# Binding effects of swaps in an antibody Fv against a DUF3024 domain-containing protein

The target is the DUF3024 domain-containing protein from *Serratia liquefaciens*.

Target sequence: MTFDKLELHEVKKEIEAFVEIIRPPKGFRKTLDVAYRIYDQSIEIFMIQPQGNSKTNELIERPTVKICRIREQQEWRVYCMRSTQKWALYEKTKTLVDALNVVRTDQHCCFFG

Starting antibody Fv, numbered sequentially along each chain: VH: EVQLVESGGGLVQPGGSLRLSCAASGFTFSEYTMSWVRQAPGKGLEWVANIESDDDDTYYLDSLKGRFTISRDNAKNSLYLQMNSLRAEDTAVYYCARMTPFSEEDGGPWGQGTLVTVSS VL: DIQMTQSPSSLSASVGDRVTITCRASQGIISYLAWYQQKPGKAPKLLLYAGNRLASGVPSRFSGSGSGTDFTLTISSLQPEDFATYYCQQLKTEKLTFGQGTKVEIK

Backbone model:
Amino acid sequence: MTFDKLELHEVKKEIEAFVEIIRPPKGFRKTLDVAYRIYDQSIEIFMIQPQGNSKTNELIERPTVKICRIREQQEWRVYCMRSTQKWALYEKTKTLVDALNVVRTDQHCCFFG
Amino acid sequence: EVQLVESGGGLVQPGGSLRLSCAASGFTFSEYTMSWVRQAPGKGLEWVANIESDDDDTYYLDSLKGRFTISRDNAKNSLYLQMNSLRAEDTAVYYCARMTPFSEEDGGPWGQGTLVTVSS
Amino acid sequence: DIQMTQSPSSLSASVGDRVTITCRASQGIISYLAWYQQKPGKAPKLLLYAGNRLASGVPSRFSGSGSGTDFTLTISSLQPEDFATYYCQQLKTEKLTFGQGTKVEIK
């Protein structure tokens, strides 16, 4: 299942605005940045950063947030990445904007900690 | 090896001017945001100014705006700080720094600093 | 502008002690915070970046935690070479402000 064309436009607009708010300054983005990817009805936000203990300065993607549209329940579900490398449900919201606000607030240091 | 070497410090009277230079080597200077950071004797680190890599946008500690000017010359791998209307409270060691927290270099590249003393 | 407040301003500790230093930002900075160590007469040295990532060559007794506004630096077992002043710095905005520093002294 995927977002339809109108939904996708609105989702991308919201996510791009959000990512721009949480990105580091332009001058640091060669070595630390934030990006997103949309799969089906899910949005994954990830850090782009150097791999630890690597001599090559190779950048890796570290997933930090997953946001899923759950049409059957008329909700959005926000997931954080656990140290076990598994997504854990953090909160359910009624709108994408509310889901992004939950991530921005990061009240329990789940997404960026 | 990444190196940053500051020069141009010295003794100057209040109201005077100095121009600090920082020579960079061992990295692609033009790709990095560069900063000046100062430390008054016995005091903490204070960010002074930075200049971005791609559009030369500049940012200053508010109290220094209008008196200090950061600039860069990418062809010479050099960073500069023009300091005008100097005051006693500007007395400090001035460090040139590449402000990237994700460098492979041990501890990140800071220069050794150059002392500016503003005294009558 | 984002202001960074460190606590405590200084502390005395013995070799082997666990030391915790805190840093609070006046606004949320995600995880864009660096920790530096500075010994007298030397330039600062990067210890941690992105809040909790060790810089190259930094011993594992150093660790960081936090995101948003509240951050901690922990030294799990203080060593003689760790007596220094520690600074946090926010990297969320173009005005790269520092905390006022925390001096760790031998008891």
């Amino acid at each position: 299942m995927t977002f339809d064309k109108l939904e996708l436009h609105e989702v991308k607009k919201e996510i791009e605005a959000f990512v721009e708010i949480i990105r580091p300054p332009k001058g640091f983005r060669k070595t630390l940045d934030v990006a997103y990817r949309i799969y089906d009805q899910s949005i994954e936000i990830f850090m782009i950063q150097p791999q630890g203990n690597s001599k090559t300065n190779e950048l890796i993607e570290r997933p930090t947030v997953k946001i899923c549209r759950i049409r059957e329940q008329q909700e959005w579900r926000v997931y954080c990445m656990r140290s076990t490398q598994k997504w854990a449900l953090y909160e359910k919201t009624k709108t994408l904007v509310d889901a992004l606000n939950v991530v921005r607030t990061d009240q329990h240091c789940c997404f960026f900690g | 090896e990444v190196q940053l070497v500051e020069s141009g410090g010295g003794l100057v009277q209040p109201g005077g001017s100095l121009r600090l230079s920082c020579a960079a080597s061992g990295f692609t200077f033009s790709e990095y945001t560069m900063s000046w950071v100062r430390q008054a004797p016995g005091k903490g680190l204070e960010w002074v100014a930075n200049i971005e890599s791609d559009d030369d946008d500049t940012y200053y500690l508010d109290s220094l705006k209008g008196r200090f000017t950061i600039s860069r010359d990418n062809a010479k791998n050099s960073l500069y700080l023009q300091m005008n209307s100097l005051r006693a409270e500007d007395t400090a060691v001035y460090y040139c720094a590449r402000m990237t927290p994700f460098s492979e270099e041990d501890g990140g590249p800071w220069g050794q600093g150059t002392l500016v003393t503003v005294s009558s | 502008d984002i202001q960074m407040t460190q606590s405590p301003s200084s502390l005395s500790a013995s070799v082997g002690d666990r030391v915790t230093i805190t840093c609070r930002a006046s606004q949320g900075i995600i995880s864009y915070l660096a920790w530096y160590q500075q010994k007298p007469g030397k330039a600062p040295k990067l210890l941690l970046y992105a809040g909790n990532r060790l810089a190259s060559g930094v011993p594992s007794r150093f660790s960081g935690s936090g995101s948003g506004t509240d951050f901690t630096l922990t030294i799990s077992s203080l060593q003689p070479e760790d007596f220094a002043t520690y600074y946090c710095q926010q990297l969320k905005t173009e005005k790269l402000t520092f905390g006022q520093g925390t001096k760790v002294e031998i008891k």

All structures and binding effects described here are inferred by computation; none has been observed in an experiment.

## 1. Heavy-chain F102W, light-chain I30N and R53E

With heavy-chain F102W and light-chain I30N and R53E in place, the target is predicted to be engaged far worse than by the parent, which stays unchanged. In the parent, heavy-chain F102 (CDR-H3) packs against target T31, L32 and P50. Light-chain I30 (CDR-L1) packs on target I22 and F112, while R53 (CDR-L2) sits near target R62, a like charge. The mutant has no reliable modelled placement, so its new contacts cannot be described. Polar N30 probably suits the greasy I22/F112 patch less well than isoleucine, but the three swaps are not separable.

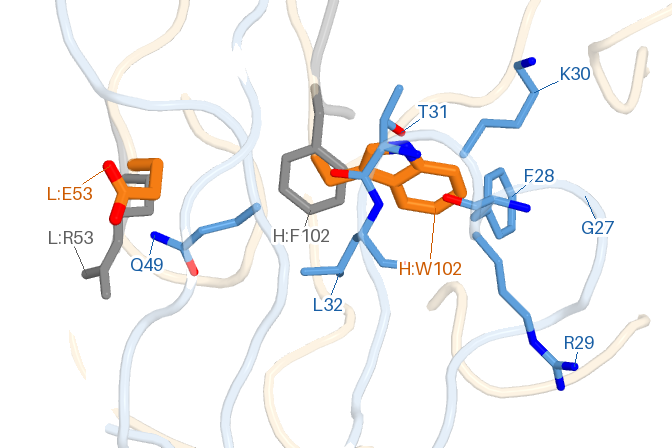
Heavy-chain F102W and light-chain R53E laid onto the parent's pose, with old side chains gray, new ones orange, and target residues G27, F28, R29, K30, T31, L32 and Q49 blue. Dashes in these pictures mark polar contacts in a single prediction; the description keeps to bonds found in a majority of the models.

## 2. Heavy-chain F102M, light-chain S56T

When heavy-chain F102M and light-chain S56T are introduced into the parent, predicted binding is left essentially unchanged, and the parent is kept. M102 still packs on target L32 but gives up T31 and P50. Position 56, in CDR-L2, has no steady target contact with either residue. Heavy-chain E104 also loses its packing on target N57, and light-chain Y32 its packing on I22. Methionine is hydrophobic like phenylalanine, which may be why the swap is tolerated despite the thinner contacts.

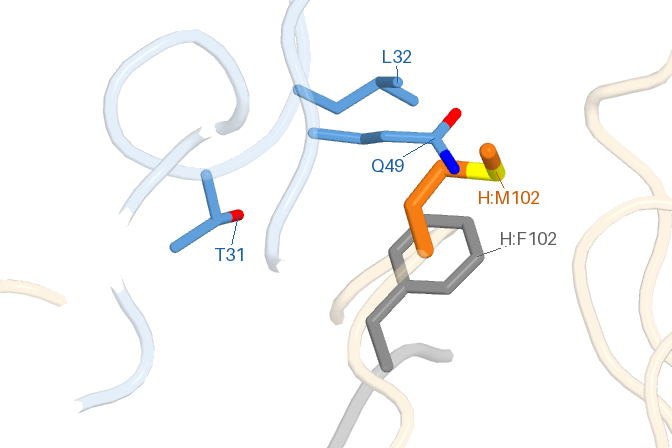
Heavy-chain F102M, with the old binder laid onto the new pose, near target T31, L32 and Q49.

## 3. Light-chain S31A and Y32F

Modelling suggests that, upon light-chain S31A and Y32F, the binder loses a large part of its affinity for the target; the parent stands. Both positions are in CDR-L1. In the parent, S31 packs on target F112, while Y32 hydrogen-bonds to the backbone of I22 and packs on I22, R23, P24 and L32. The model gives no dependable pose for the mutant. Phenylalanine lacks the hydroxyl, so it cannot replace the I22 hydrogen bond, a likely part of the loss; the share due to S31A is unknown.

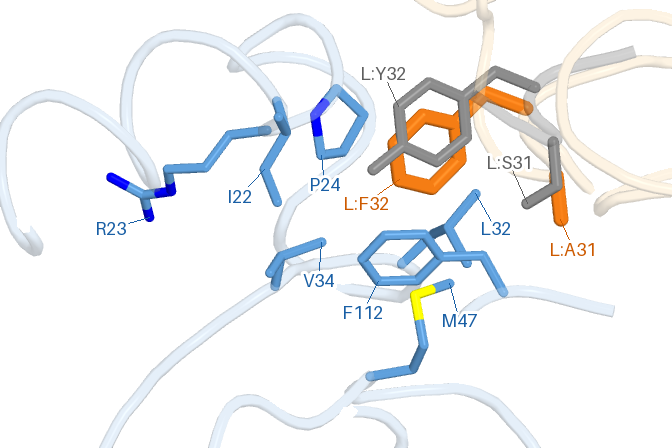
Light-chain Y32F and S31A near target I22, R23, P24, L32, V34, M47 and F112.

## 4. Light-chain S31N and N52S

The mutant with light-chain S31N and N52S shows improved predicted binding to the target and becomes the new parent. In CDR-L1, S31 packs on target F112, whereas N31 hydrogen-bonds to the F112 backbone. In CDR-L2, N52 only grazes target G113, and S52 makes no steady contact. Heavy-chain E104 loses both its hydrogen bond to and packing on N57. The polar contact at F112 plausibly outweighs these losses, though the effect of N52S is not isolated.

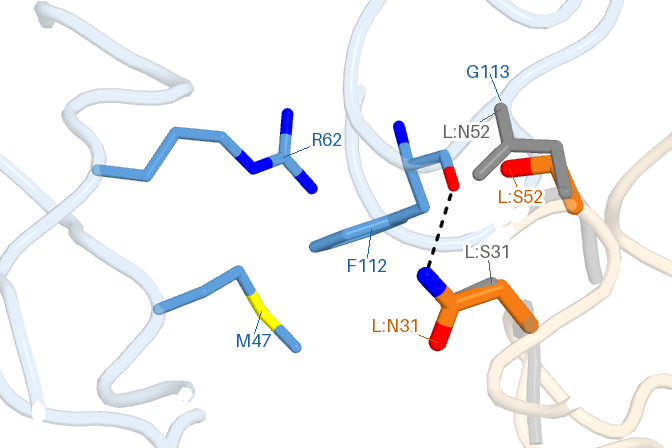
Light-chain S31N and N52S near target M47, R62, F112 and G113.

## 5. Heavy-chain E31D and T100D

With heavy-chain E31D and T100D in place, the target is predicted to be engaged better than by the parent, and both swaps are carried forward. In CDR-H1, D31 keeps the salt bridge that E31 makes with target K30. In CDR-H3, T100 lies lightly against target F28 and T31, while D100 hydrogen-bonds to T31. Heavy-chain E52 gains packing on G27, and F102 trades T31 for Q49. The new hydrogen bond is a plausible contributor, but the swaps come together and neither can be credited alone.

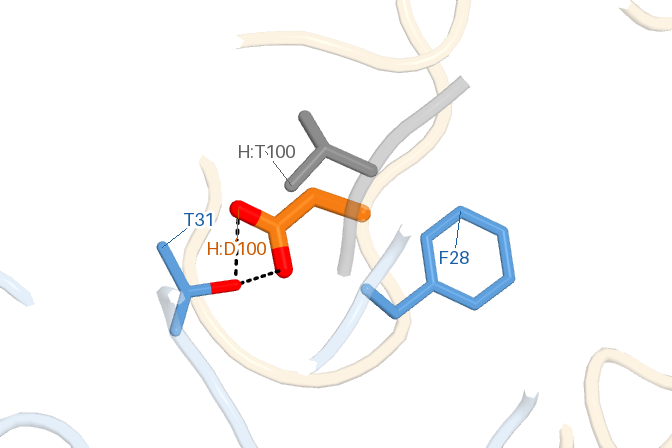
Heavy-chain T100D near target F28 and T31.

## 6. Heavy-chain S53Y, light-chain Y32H

When heavy-chain S53Y and light-chain Y32H are introduced into the parent, predicted binding is greatly weakened, and the parent is retained. In CDR-H2, S53 lightly touches target G27 and K30; Y53 touches K26 and K30 no more firmly. Light-chain H32 keeps the hydrogen bond to the I22 backbone but packs only on P24, losing R23 and L32. Heavy-chain D54 gains a salt bridge with K26 and light-chain R53 packs on Q49, yet D31 loses its K30 salt bridge, T33 its packing on F28, and E52 its packing on G27. The smaller, more polar histidine probably covers this patch less well, though S53Y may also contribute.

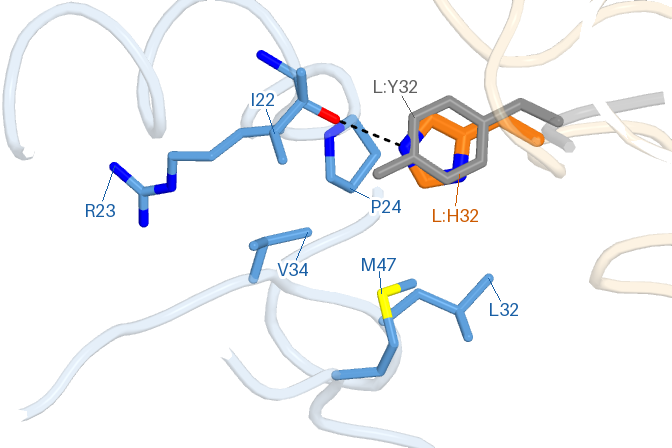
Light-chain Y32H near target I22, R23, P24, L32, V34 and M47.

## 7. Heavy-chain T33L and F102M

Modelling suggests that, upon heavy-chain T33L and F102M, the binder retains its affinity for the target, with no real change; the parent stays. In CDR-H1, T33 hydrogen-bonds to the G27 backbone and packs on F28; L33 gives up the hydrogen bond but packs on both residues. M102 keeps all of F102's packing on L32, Q49 and P50. Heavy-chain E52 exchanges packing on G27 for a hydrogen bond to its backbone, and light-chain Y32 loses R23. Added hydrophobic contact probably offsets the lost T33 hydrogen bond.

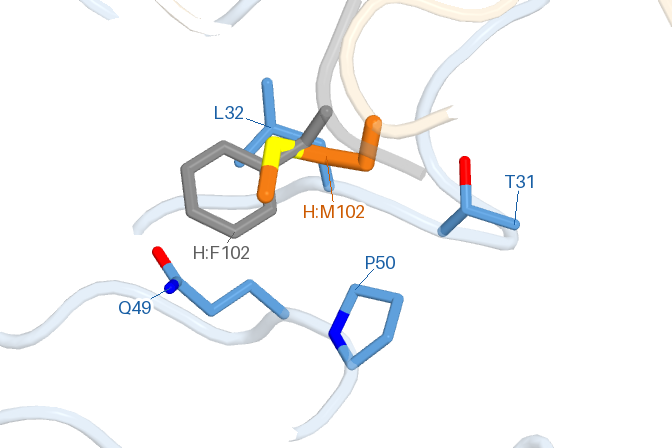
Heavy-chain F102M near target T31, L32, Q49 and P50.

## 8. Heavy-chain T33L and F102Y, light-chain N31S

The mutant with heavy-chain T33L and F102Y and light-chain N31S shows reduced predicted binding to the target, so the parent is unchanged. L33 packs on F28 without T33's hydrogen bond to G27. Y102 keeps L32 and P50 but loses Q49. Light-chain S31 still hydrogen-bonds to the F112 backbone and also packs on F112. Heavy-chain E52 again trades G27 packing for a backbone hydrogen bond. The added hydroxyl of Y102 may suit this largely hydrophobic patch less well, but the contacts do not settle which swap is costly.

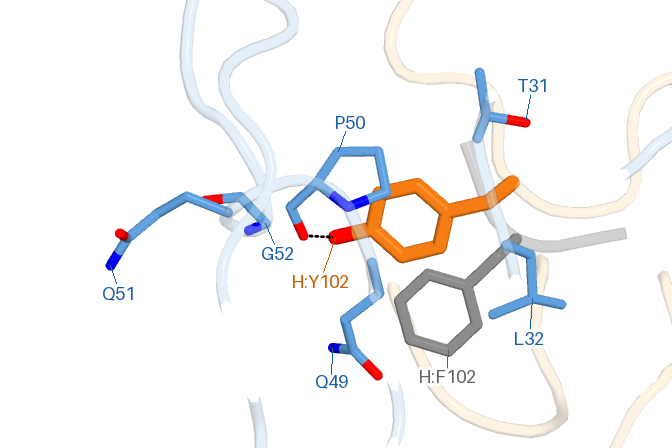
Heavy-chain F102Y near target T31, L32, Q49, P50, Q51 and G52.

## 9. Heavy-chain T33F, D100Y and S103H

With heavy-chain T33F, D100Y and S103H in place, the target is predicted to be engaged far worse than by the parent, which is kept. F33 packs on G27 and F28 but lacks T33's hydrogen bond to the G27 backbone. Y100 replaces D100's hydrogen bond to T31 with packing on F28, T31 and L32. S103 has no steady contact, and H103 just reaches P50. Nearby, E52 loses G27, M99 loses F28 and F102 loses Q49. The bulky side chains may crowd out these neighbors.

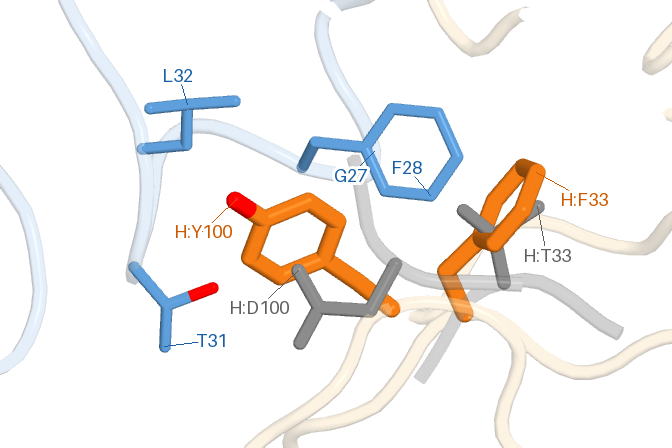
Heavy-chain D100Y and T33F near target G27, F28, T31 and L32.

## 10. Heavy-chain F102L, light-chain L91D and K92R

When heavy-chain F102L and light-chain L91D and K92R are introduced into the parent, predicted binding is severely weakened, and the parent remains. F102 packs on L32, Q49 and P50. In CDR-L3, L91 packs on F28, while K92 hydrogen-bonds to the backbones of I21 and R23 and packs on I22. The mutant's pose is too uncertain to read. A charged aspartate is likely a poor replacement for leucine against F28, though the other swaps may share the cost.

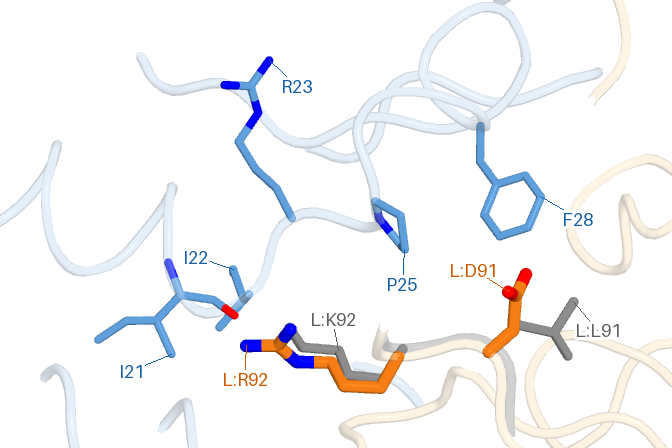
Light-chain K92R and L91D laid onto the parent's pose, near target I21, I22, R23, P25 and F28.

## 11. Heavy-chain S103A, light-chain Y32R

Modelling suggests that, upon heavy-chain S103A and light-chain Y32R, the binder loses much of its affinity for the target; the parent holds. S103 has no steady target contact. Y32 hydrogen-bonds to the I22 backbone and packs on R23, P24 and L32. No trustworthy arrangement emerges for the mutant. Y32R is the likelier culprit, since it removes an aromatic ring and places positive charge near target R23.

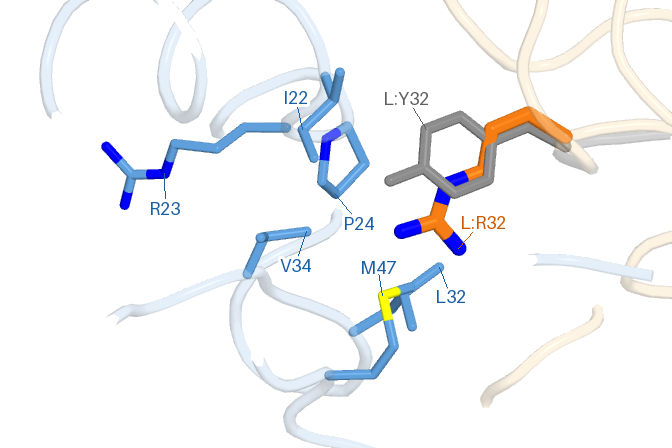
Light-chain Y32R laid onto the parent's pose, near target I22, R23, P24, L32, V34 and M47.

## 12. Light-chain Y32M and E94F

The mutant with light-chain Y32M and E94F shows strongly reduced predicted binding to the target, leaving the parent in place. Y32 has the I22, R23, P24 and L32 contacts already described, and E94, in CDR-L3, packs on P25. The model cannot place the mutant with confidence. Methionine is hydrophobic but has neither ring nor hydroxyl, which may explain part of the loss; the effect of E94F remains unresolved.

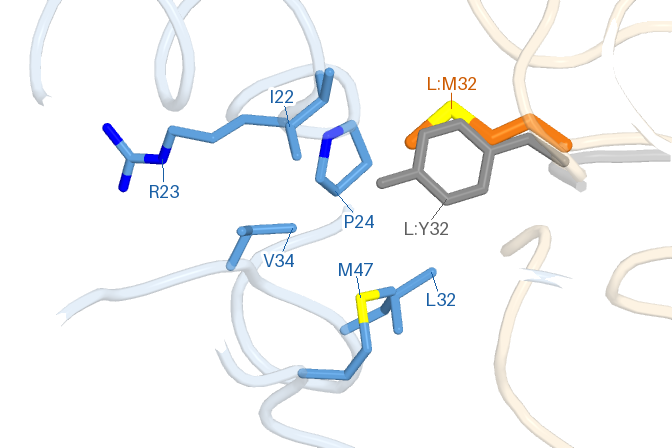
Light-chain Y32M laid onto the parent's pose, near target I22, R23, P24, L32, V34 and M47.

## 13. Heavy-chain S53P and F102M, light-chain S56T

With heavy-chain S53P and F102M and light-chain S56T in place, the target is predicted to be engaged better than by the parent, and this mutant becomes the new parent. P53 packs on G27, where S53 made only light contact. M102 retains F102's packing on L32, Q49 and P50, and position 56 still has no steady contact. Heavy-chain D31 adds packing on K30, E52 gains a salt bridge with K26, and D54 gains one with K30. S53P is the likeliest source of the gain, because F102M with S56T was predicted neutral in an earlier parent, but it is not tested alone.

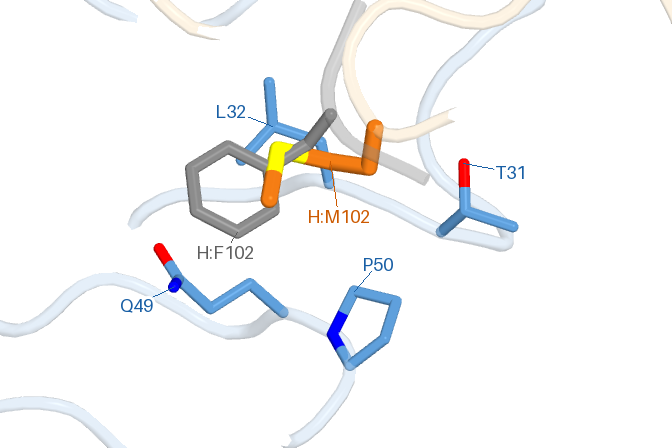
Heavy-chain F102M near target T31, L32, Q49 and P50.

## 14. Heavy-chain P101T and E104Y

When heavy-chain P101T and E104Y are introduced into the parent, predicted binding is markedly weakened, and the parent is kept. P101 packs on F28 and L32; T101 keeps L32 and hydrogen-bonds to T31. E104 packs on G52 and hydrogen-bonds to the N53 backbone, but Y104 has no steady contact. M102 gains T31, while T33 loses both its G27 hydrogen bond and F28 packing, and E52 loses G27. The loss of E104's polar contact probably matters, without excluding P101T.

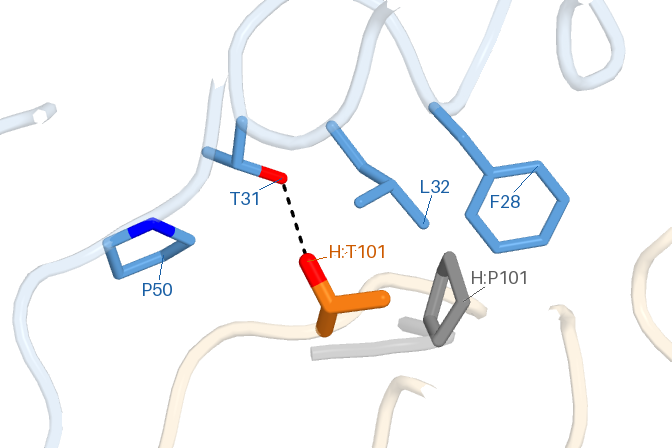
Heavy-chain P101T near target F28, T31, L32 and P50.

## 15. Light-chain I30V, Y32M and L91I

Modelling suggests that, upon light-chain I30V, Y32M and L91I, the binder loses affinity for the target by a wide margin; the parent stays. V30 still packs on I22 and F112, and I91 still packs on F28. M32 keeps P24 and L32 but loses M47 and the hydrogen bond to the I22 backbone. M102 gains T31 and R53 packs on R62, whereas heavy-chain T33 loses its G27 hydrogen bond, E52 its G27 packing and D54 its K30 salt bridge. With the other two contacts preserved, Y32M is the likeliest cause.

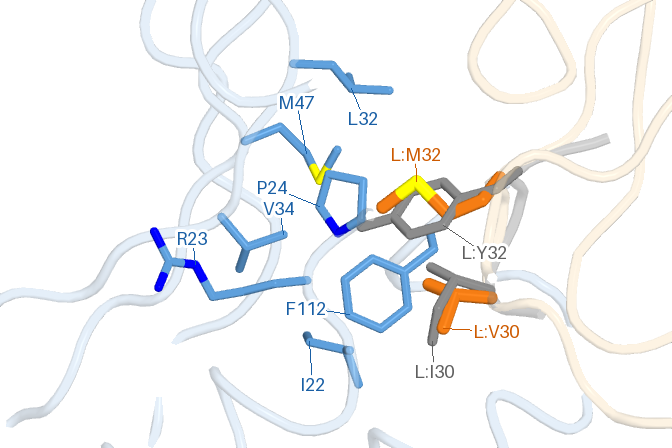
Light-chain Y32M and I30V near target I22, R23, P24, L32, V34, M47 and F112.

## 16. Heavy-chain D31S and D55E

The mutant with heavy-chain D31S and D55E shows reduced predicted binding to the target, and the parent is unchanged. D31 packs on and salt-bridges K30; S31 only brushes it. In CDR-H2, D55 salt-bridges K26, but the longer E55 has no steady contact. E52 also loses its packing and salt bridge with K26, and Y59 its hydrogen bond there. Weaker charge pairing with the two lysines is the probable reason, shared between the swaps in unknown proportion.

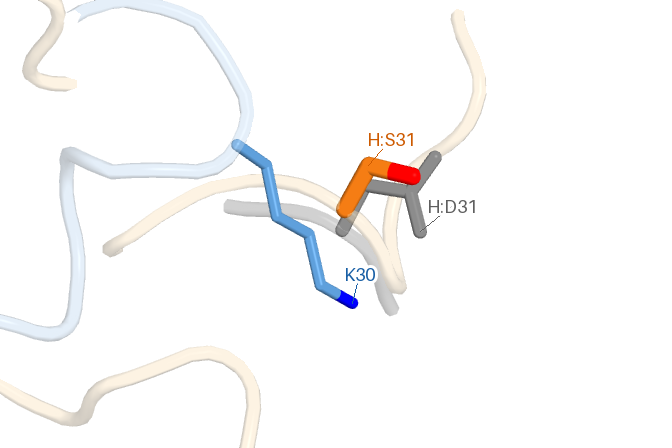
Heavy-chain D31S near target K30.

## 17. Heavy-chain D100N and E104N

With heavy-chain D100N and E104N in place, the target is predicted to be engaged worse than by the parent, which remains. N100 preserves the hydrogen bond to T31. N104 merely skims N53, losing E104's backbone hydrogen bond there and its packing on G52. In the light chain, S67 trades F112 packing for D106, Y32 loses M47 and K92 loses I22. The E104 contacts are the clearer local loss, though a cost from D100N cannot be excluded.

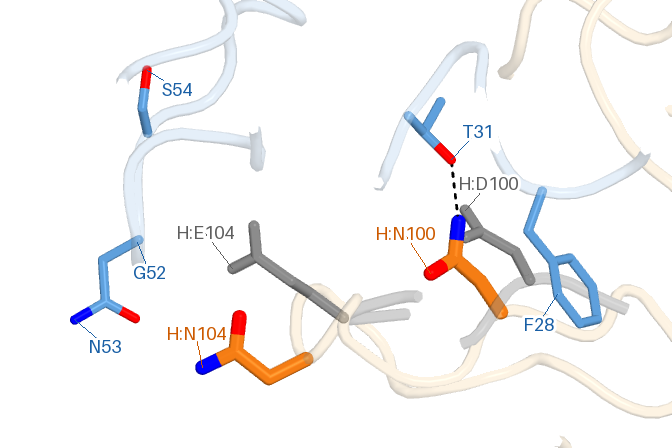
Heavy-chain E104N and D100N near target F28, T31, G52, N53 and S54.

## 18. Heavy-chain E52S and Y59W, light-chain R53K

When heavy-chain E52S and Y59W and light-chain R53K are introduced into the parent, predicted binding is drastically weakened, and the parent is not replaced. E52 packs on K26 and G27 and salt-bridges K26; S52 has no steady contact. Y59 hydrogen-bonds to K26, while W59 slightly touches G27. R53 lies near like-charged R62, and K53 makes no steady contact. E94 gains a hydrogen bond to the K26 backbone, but M102 loses Q49 and P50, and Y32 loses L32. Losing the negative charge opposite K26 is a likely contributor.

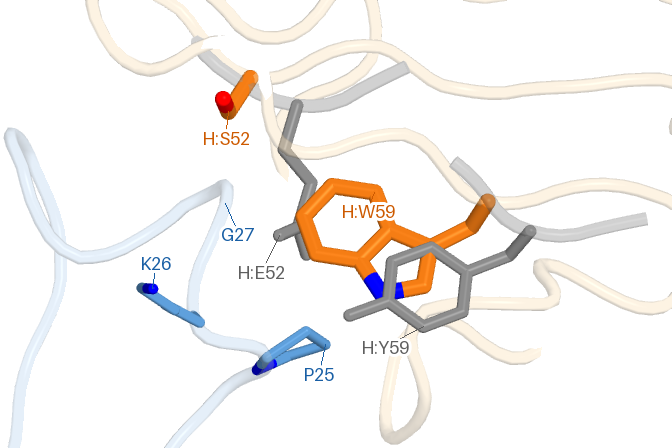
Heavy-chain E52S and Y59W near target P25, K26 and G27.

## Overall best design

The best design is the mutant from section 13, predicted to bind far better than the starting Fv. It combines heavy-chain E31D, S53P, T100D and F102M with light-chain S31N, N52S and S56T.

Final sequence: VH: EVQLVESGGGLVQPGGSLRLSCAASGFTFSDYTMSWVRQAPGKGLEWVANIEPDDDDTYYLDSLKGRFTISRDNAKNSLYLQMNSLRAEDTAVYYCARMDPMSEEDGGPWGQGTLVTVSS VL: DIQMTQSPSSLSASVGDRVTITCRASQGIINYLAWYQQKPGKAPKLLLYAGSRLATGVPSRFSGSGSGTDFTLTISSLQPEDFATYYCQQLKTEKLTFGQGTKVEIK

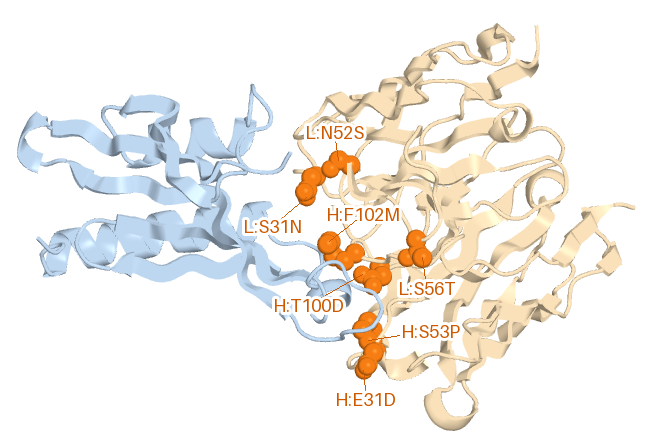
The whole final complex, with the target pale blue, the binder pale orange, and side chains that differ from the start shown as orange spheres.

## What this target wants from a binder

The predictions favor acidic heavy-chain side chains facing the target's lysines: D31 and D54 at K30, and E52, D55 and D57 at K26. Mutants that lose D31 or E52 fare worse, although always alongside other swaps. Y59 adds a hydrogen bond to K26.

Light-chain Y32 is the position to protect. Phenylalanine, histidine, arginine and methionine all occur in mutants with large predicted losses. Histidine keeps the I22 hydrogen bond and still fares badly, so the predictions favor tyrosine's ring and hydroxyl together.

Heavy-chain position 102 favors a hydrophobic side chain against L32, Q49 and P50. Methionine is consistently tolerated; tryptophan, leucine and tyrosine appear only in losing combinations and remain unresolved. Light-chain I30 and L91 likewise suit I22, F112 and F28, where polar or charged replacements look risky.

Compact P53 beside G27 is favored over tyrosine, with some doubt. T33 can apparently become leucine, while phenylalanine is unproven. Polar side chains suit D100 at T31, E104 at N53 and light-chain N31 at F112; both replacements of E104 accompany losses. Light-chain R53 sits near like-charged R62, yet neither glutamate nor lysine helps in the combinations tried, so that apparent flaw is no sure route to improvement.